Substitutions in an antibody Fv designed against a bacterial acetyltransferase

The target was a bacterial acetyltransferase, or possibly one domain of it: MSQPLVNPGTVQIEDEVWLGEGVCVMPNVTIGKHSVIGSNAVVTKNIPPYSVAVGIPAKVIRQYNHETKGWERV

The starting Fv, with its heavy chain (HC) and light chain (LC) each numbered sequentially, was: VH: EVQLVESGGDLVKPGGSLKLSCAASGFTLSIGALSWVRQTPDKRLEWVATIIVVLNRIYYPDSVKGRFTISRDNAKNTLYLQMSSLKSEDSAMYYCARSGEENINVLAYWGQGTLVTVSA VL: DIVMTQSPSSLTVTAGEKVTMSCTSSQSLYRPFLLIDYLTWYQQKPGQPPKVLIYWADERDSGVPDRFTGSGSGTDFTLTISSVQAEDLAVYYCQNSLVNSITFGGGTKLELK

A model of the two together, with the target as the first chain:
Amino acid sequence: MSQPLVNPGTVQIEDEVWLGEGVCVMPNVTIGKHSVIGSNAVVTKNIPPYSVAVGIPAKVIRQYNHETKGWERV
Amino acid sequence: EVQLVESGGDLVKPGGSLKLSCAASGFTLSIGALSWVRQTPDKRLEWVATIIVVLNRIYYPDSVKGRFTISRDNAKNTLYLQMSSLKSEDSAMYYCARSGEENINVLAYWGQGTLVTVSA
Amino acid sequence: DIVMTQSPSSLTVTAGEKVTMSCTSSQSLYRPFLLIDYLTWYQQKPGQPPKVLIYWADERDSGVPDRFTGSGSGTDFTLTISSVQAEDLAVYYCQNSLVNSITFGGGTKLELK
Repeated sequence: MSQPLVNPGTVQIEDEVWLGEGVCVMPNVTIGKHSVIGSNAVVTKNIPPYSVAVGIPAKVIRQYNHETKGWERV
Repeated sequence: EVQLVESGGDLVKPGGSLKLSCAASGFTLSIGALSWVRQTPDKRLEWVATIIVVLNRIYYPDSVKGRFTISRDNAKNTLYLQMSSLKSEDSAMYYCARSGEENINVLAYWGQGTLVTVSA
Repeated sequence: DIVMTQSPSSLTVTAGEKVTMSCTSSQSLYRPFLLIDYLTWYQQKPGQPPKVLIYWADERDSGVPDRFTGSGSGTDFTLTISSVQAEDLAVYYCQNSLVNSITFGGGTKLELK
């Protein structure tokens, strides 16, 4: 007996990502390293590294500036 | 234009039941979070229930848990609050509110309210 | 539950004066990984529902005049009106905006002489 081939989308959570409680990540999304996702956010698009994203749909609201070594509002 | 219109407030006896409606227009219920908040006669604001429709997640404070049920009908674009085992301390103006998209915990849009009075 | 305490309960001032009111929470509303203080300020004029003024402690909502300023972090928050105008007569509420623990302060009533 064989099962049908299933090809679901993938979710990639890179190193040191923090997901708040109840985050939903859609298929074929990558969350970049060192990013933070707020509780109950729905991630529908890739999130760049070193970012804070919140909401439904999730939007980046902070990004780390490596030159100033600080988080910036976007 | 976002609008929320509450209805169904009435005078009821203790132990009674009542179902409130909130007709939404200008948005679909899947955007953000939807809440019921009440204002008691002494003007205090009390959160009553929240639903995040796209996630089907529901939250209640302990004061109403087990007695109140938030629900929705997506086809009618309507939010509901089923109240049972009503007490005099449930007397209030009941508001329906919608969050912003980014700020799902911020109550960005409010209706004008519907009055519930629980009295013998 | 997070208890929100506002002071003073009422203020009476002259138009044009600076007004400051405080809100404290029994637990920190700051989430360091998100860089957000989950504190919201509302204005409620007589006969109207509340209206958002400031979210995330210091972000002014769209259309809110720049005389309204939110500040503070953690457990201690302040709303400042730099020059009070007649239309600012209202009750002001702070709110813990955390997902499943939403609570409101008791309000500060602002009146003009």

Every structure and every effect on binding described here was predicted by computation, not measured.

1. The first variant, HC L55M in CDR-H2, was predicted to bind more weakly than the starting design. Leucine had rested against target C24, N40 and V42, whereas methionine touched only C24. The two side chains are similarly hydrophobic, but leucine is branched and methionine is linear and flexible, so this patch probably suited the broader shape. The starting design remained the reference, the best design so far and the basis for the next variant.

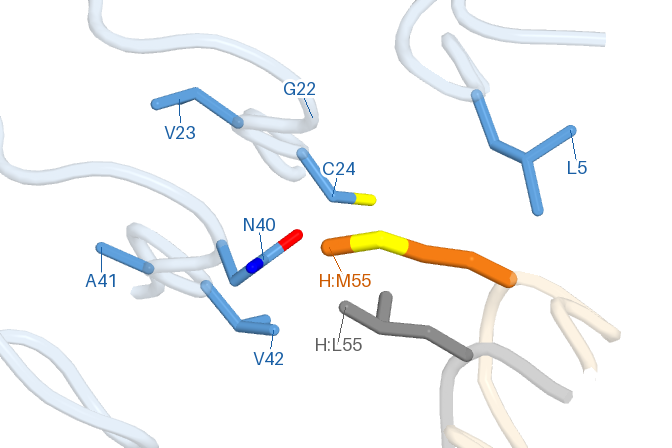
HC L55M near target C24, N40 and V42, with the old side chain in gray, the new one in orange and target residues in blue. Here and below, any dashes link polar atoms that lie close in one sampled model; the discussion ignores those that don't recur across predictions.

2. HC V54G, at the neighboring CDR-H2 position, scored below the reference. Valine had made a hydrophobic contact with target I56, and glycine, which has no side chain, kept no lasting contact with the target. Uncovering I56 was the likely cost, although glycine may also have made the loop more mobile. Valine was retained.

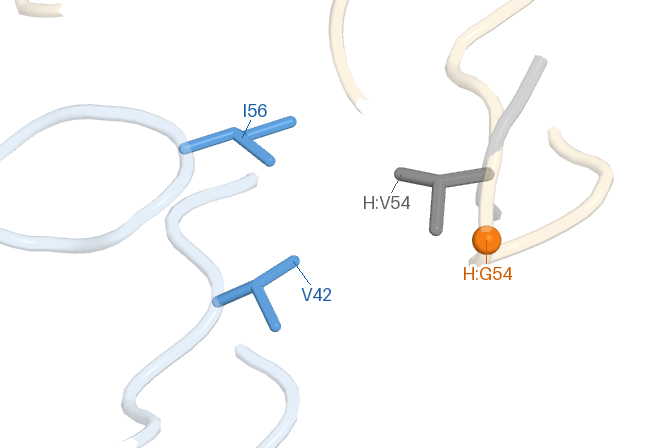
HC V54G with target V42 and I56.

3. With LC F33K in CDR-L1, the variant was expected to be a stronger binder. Both phenylalanine and lysine lay against target W18, so the partner did not change. Lysine can lay its methylene groups along an indole ring and offer its positive charge to the ring face, which may explain the gain, though such a cation–π interaction was only an inference. This variant became the reference.

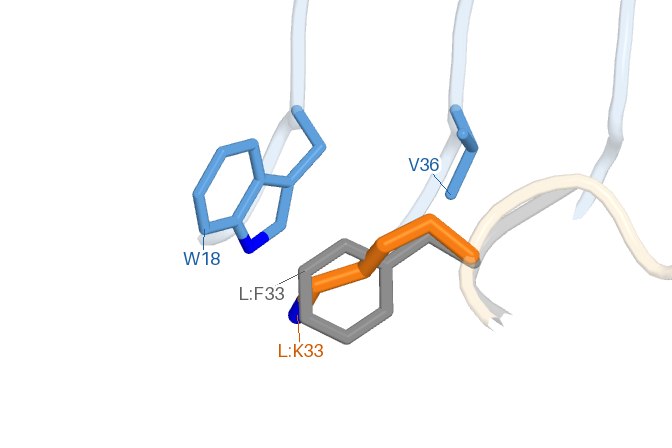
LC F33K with target W18 and V36.

4. A variant combining HC V54I in CDR-H2 with LC K33R and LC L35G in CDR-L1 scored far below the reference. It could not be placed reliably on the target, leaving no new contacts to interpret. In the reference, HC V54 had grazed target V42 and I56, LC K33 had met target W18, and LC L35 had leaned on target W71. Stripping the leucine from that tryptophan was a plausible cause, but the three effects could not be separated. The variant was discarded.

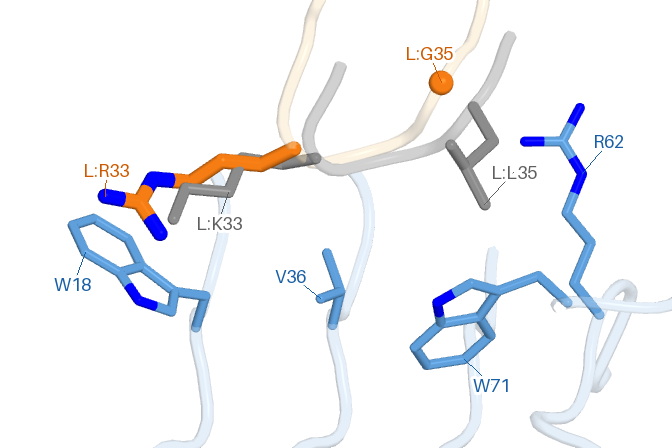
LC K33R and LC L35G with target W18, V36, R62 and W71.

5. HC R57Q in CDR-H2, HC E101D in CDR-H3 and LC L35R in CDR-L1 together gave a variant predicted to bind much more weakly. No dependable model of its complex emerged. Previously, HC R57 had hydrogen-bonded to target N40 and the backbone of target G22, while HC E101 had formed a salt bridge with target K59 and a backbone-to-backbone hydrogen bond with target I56. Glutamine and aspartate shortened the reach of these side chains, and arginine put a charge where LC L35 had met target W71. Any of these could have contributed, and none was kept.

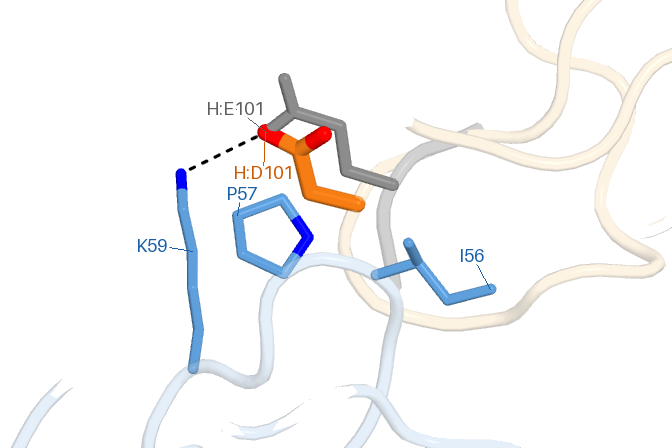
HC E101D with target I56, P57 and K59.

6. Three aromatic substitutions, HC E102Y in CDR-H3 with LC K33Y and LC L35W in CDR-L1, underperformed in silico. HC Y102 settled against target K59, where glutamate had only brushed target V54 and G55. LC Y33 stayed on target W18, and LC W35 reached target R62 as well as W71. Elsewhere, however, the salt bridge between LC D58 and target R73 disappeared. The larger rings may have shifted the fit enough to outweigh their added contacts, though no single one could be blamed. The reference was unchanged.

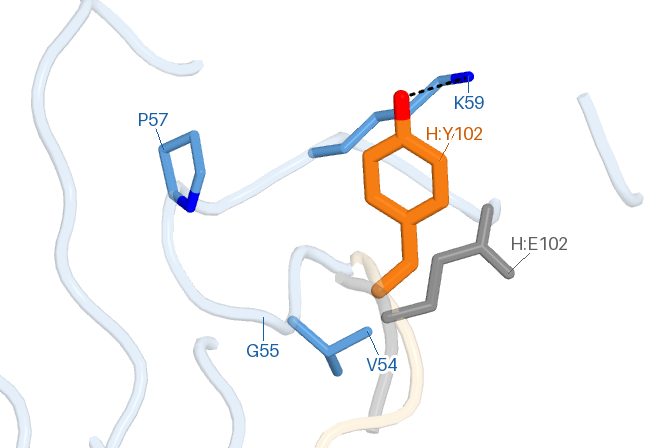
HC E102Y with target V54, G55, P57 and K59.

7. The CDR-H3 variant HC I104F was expected to be a weaker binder. Isoleucine had touched both target N40 and I56, but phenylalanine kept only N40. A flat, rigid ring apparently could not fill the space beside I56 as the branched aliphatic side chain had, so greater size bought less contact. Isoleucine stayed.

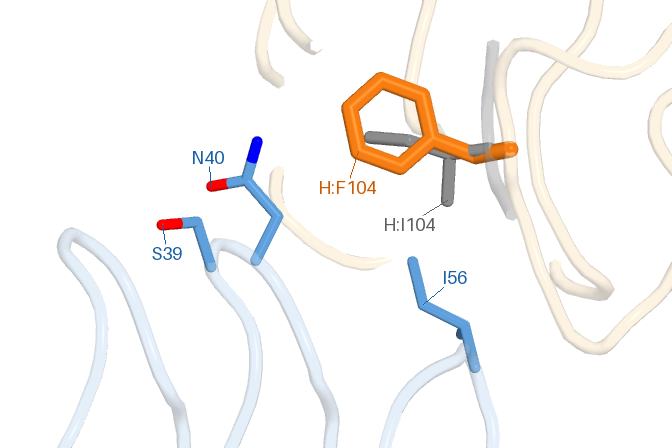
HC I104F with target S39, N40 and I56.

8. HC E102N, also in CDR-H3, outperformed the reference in silico. Glutamate had made glancing contact with target V54 and G55, and asparagine did the same while also skimming target K59. A hydrogen bond appeared elsewhere, between HC Y59 and target N40. The shorter, neutral side chain may have been easier to accommodate beside uncharged V54 and G55, or may have let the heavy chain settle differently, since its own faint contacts explained little. The substitution joined LC F33K in the reference.

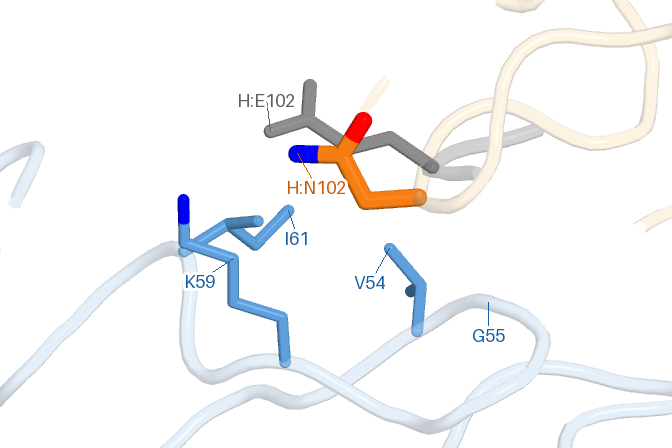
HC E102N with target V54, G55, K59 and I61.

9. Combining HC I52S in CDR-H2 with LC L34F and LC L35V in CDR-L1 produced a variant expected to be a far weaker binder. Its position on the target was too uncertain to assign contacts. All three original residues had been in contact with the target: HC I52 with N40, LC L34 with V36, G38 and V52, and LC L35 with W71. Shrinking two of these side chains while enlarging the other probably spoiled the match in shape, but their separate roles were unresolved. The reference stood.

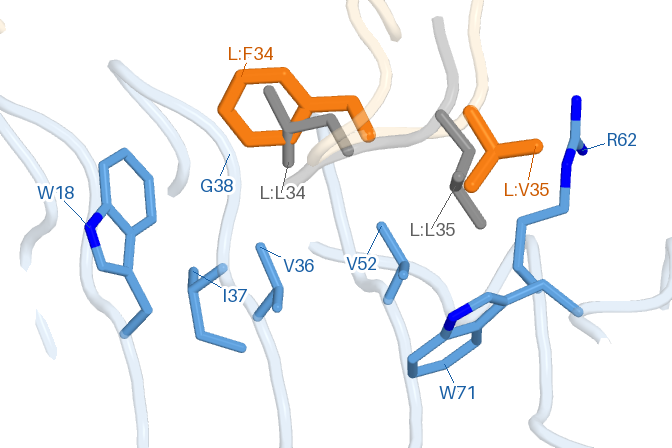
LC L34F and LC L35V with target V36, G38, V52 and W71.

10. The variant carrying HC V54I in CDR-H2, LC I36L in CDR-L1 and LC D61Y in CDR-L2 was predicted to bind more tightly. HC I54 still met target I56, LC L36 still met target I61, and LC position 61 had no persistent target contact as either aspartate or tyrosine. The two conservative exchanges might have refined the hydrophobic fit, but the unchanged contacts did not show which substitution helped. HC V54I had also been part of variant 4, illustrating how little a combined result says about one member. All three were carried forward.

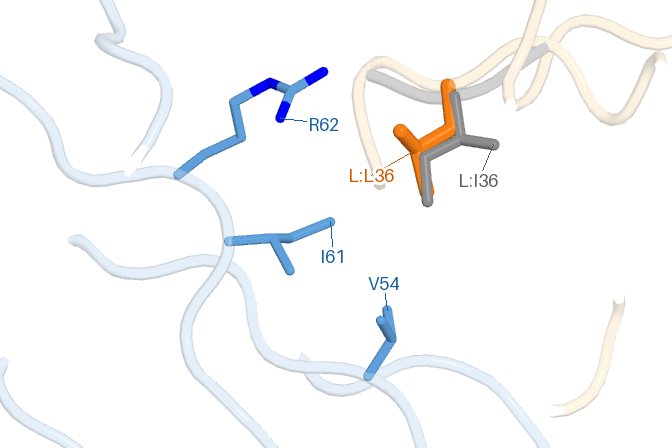
LC I36L with target V54, I61 and R62.

11. LC P32S in CDR-L1 scored about level with the reference. Neither proline nor serine engaged the target in a sustained way. Proline restricts the backbone, so the result suggested that this loop did not depend on that restraint to present its neighboring contact residues. With no advantage to serine, the reference kept proline.

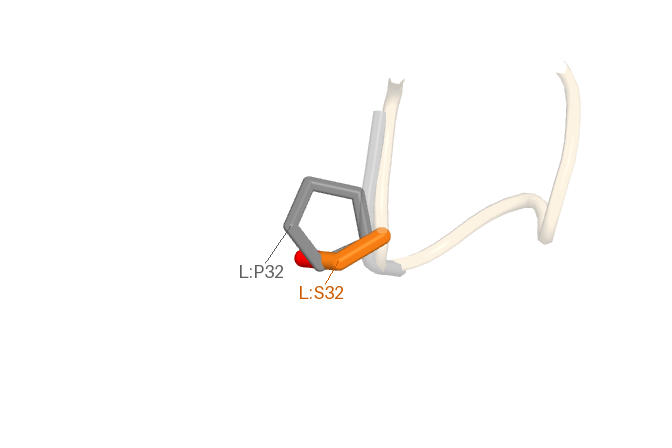
LC P32S, with no target residue near enough to be drawn.

12. Weaker binding was predicted for LC L34T in CDR-L1. In the current reference, leucine had covered target V36 and G38, whereas threonine touched target V52 instead. Threonine is shorter and partly polar, and was probably a poorer match for this nonpolar patch. HC E101 regained a backbone hydrogen bond with target I56, and HC I104 regained contact with target N40, but these did not make up the difference. Leucine was retained.

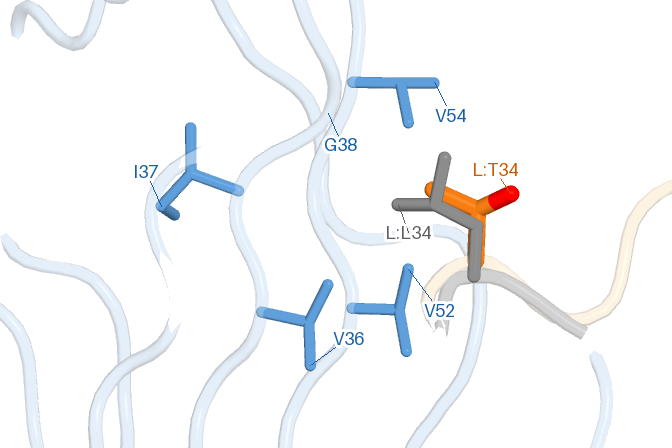
LC L34T with target V36, G38 and V52.

13. The CDR-L3 variant LC L98D was predicted to bind about as tightly as the reference. Neither residue held a stable contact with the target, which probably explained why so large a chemical change was tolerated. LC L34 lost its contact with target V36, without an evident net penalty. The substitution was not adopted.

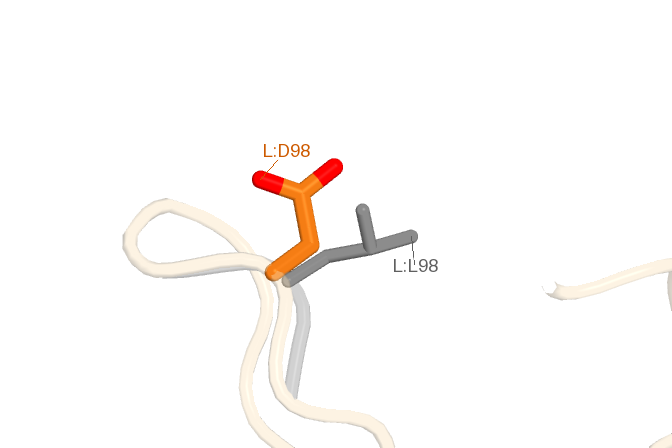
LC L98D, with no target residue close enough to appear.

14. HC R57S in CDR-H2 underperformed in silico by a wide margin. Arginine had lain against target G22 and hydrogen-bonded to both its backbone and target N40; with serine, no trustworthy binding arrangement was found. Serine can form hydrogen bonds too, but it is probably too short to span these partners. As a lone substitution, this isolated the importance of HC R57, and it suggested that HC R57Q had contributed to the outcome of variant 5. Arginine stayed.

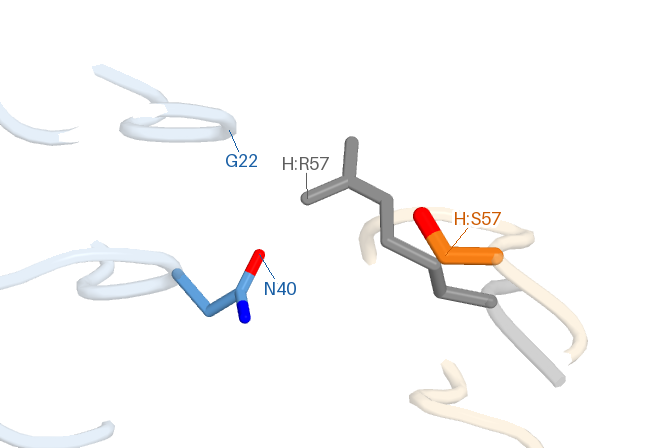
HC R57S with target G22 and N40.

15. HC G32Y in CDR-H1 scored above the reference. Neither glycine nor tyrosine made a consistent target contact, and the hydrogen bond between HC Y59 and target N40 was lost, so these contacts did not explain the gain. One possibility was that replacing a flexible glycine steadied the loop or repositioned its neighbors. The variant became the reference.

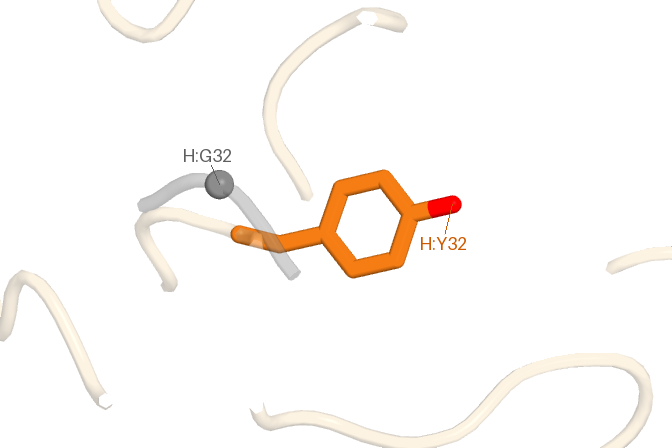
HC G32Y, with no target residue within drawing range.

Variant 15 was the best design overall and was predicted to bind far more tightly than the starting Fv. It carried HC G32Y, V54I and E102N together with LC F33K, I36L and D61Y: VH: EVQLVESGGDLVKPGGSLKLSCAASGFTLSIYALSWVRQTPDKRLEWVATIIVILNRIYYPDSVKGRFTISRDNAKNTLYLQMSSLKSEDSAMYYCARSGENNINVLAYWGQGTLVTVSA VL: DIVMTQSPSSLTVTAGEKVTMSCTSSQSLYRPKLLLDYLTWYQQKPGQPPKVLIYWADERYSGVPDRFTGSGSGTDFTLTISSVQAEDLAVYYCQNSLVNSITFGGGTKLELK

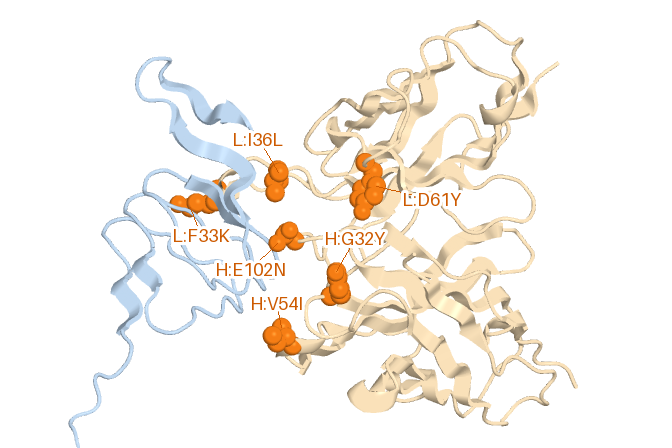
The whole final complex, with the target in pale blue, the Fv in pale orange and the side chains that differ from the start as orange spheres.

Against this target, the predictions favored a largely aliphatic interface held by a few polar anchors. The clearest anchor was arginine at HC 57, hydrogen-bonded to target N40 and the G22 backbone. Around it, branched side chains at HC 31, 52, 54, 55 and 104 covered target N40, V42, I56 and P57. Neutral asparagine was preferred to glutamate at HC 102, where in the final model it touched target K59 and hydrogen-bonded to the backbone of target P57.

On the light chain, the predictions favored lysine over phenylalanine at LC 33 against target W18. Leucines at LC 34, 35 and 36 served the target's V36, G38 and V52 patch, W71 and I61, respectively. LC W56 lay on target V54 and I61, and acidic LC D58 and E59 paired with target R73, although these three positions were never varied. The models argued against shortening HC R57, removing the side chain at HC 54, or trading well-fitted branched residues for flexible, aromatic or small polar ones, as at HC 55, HC 104 and LC 34.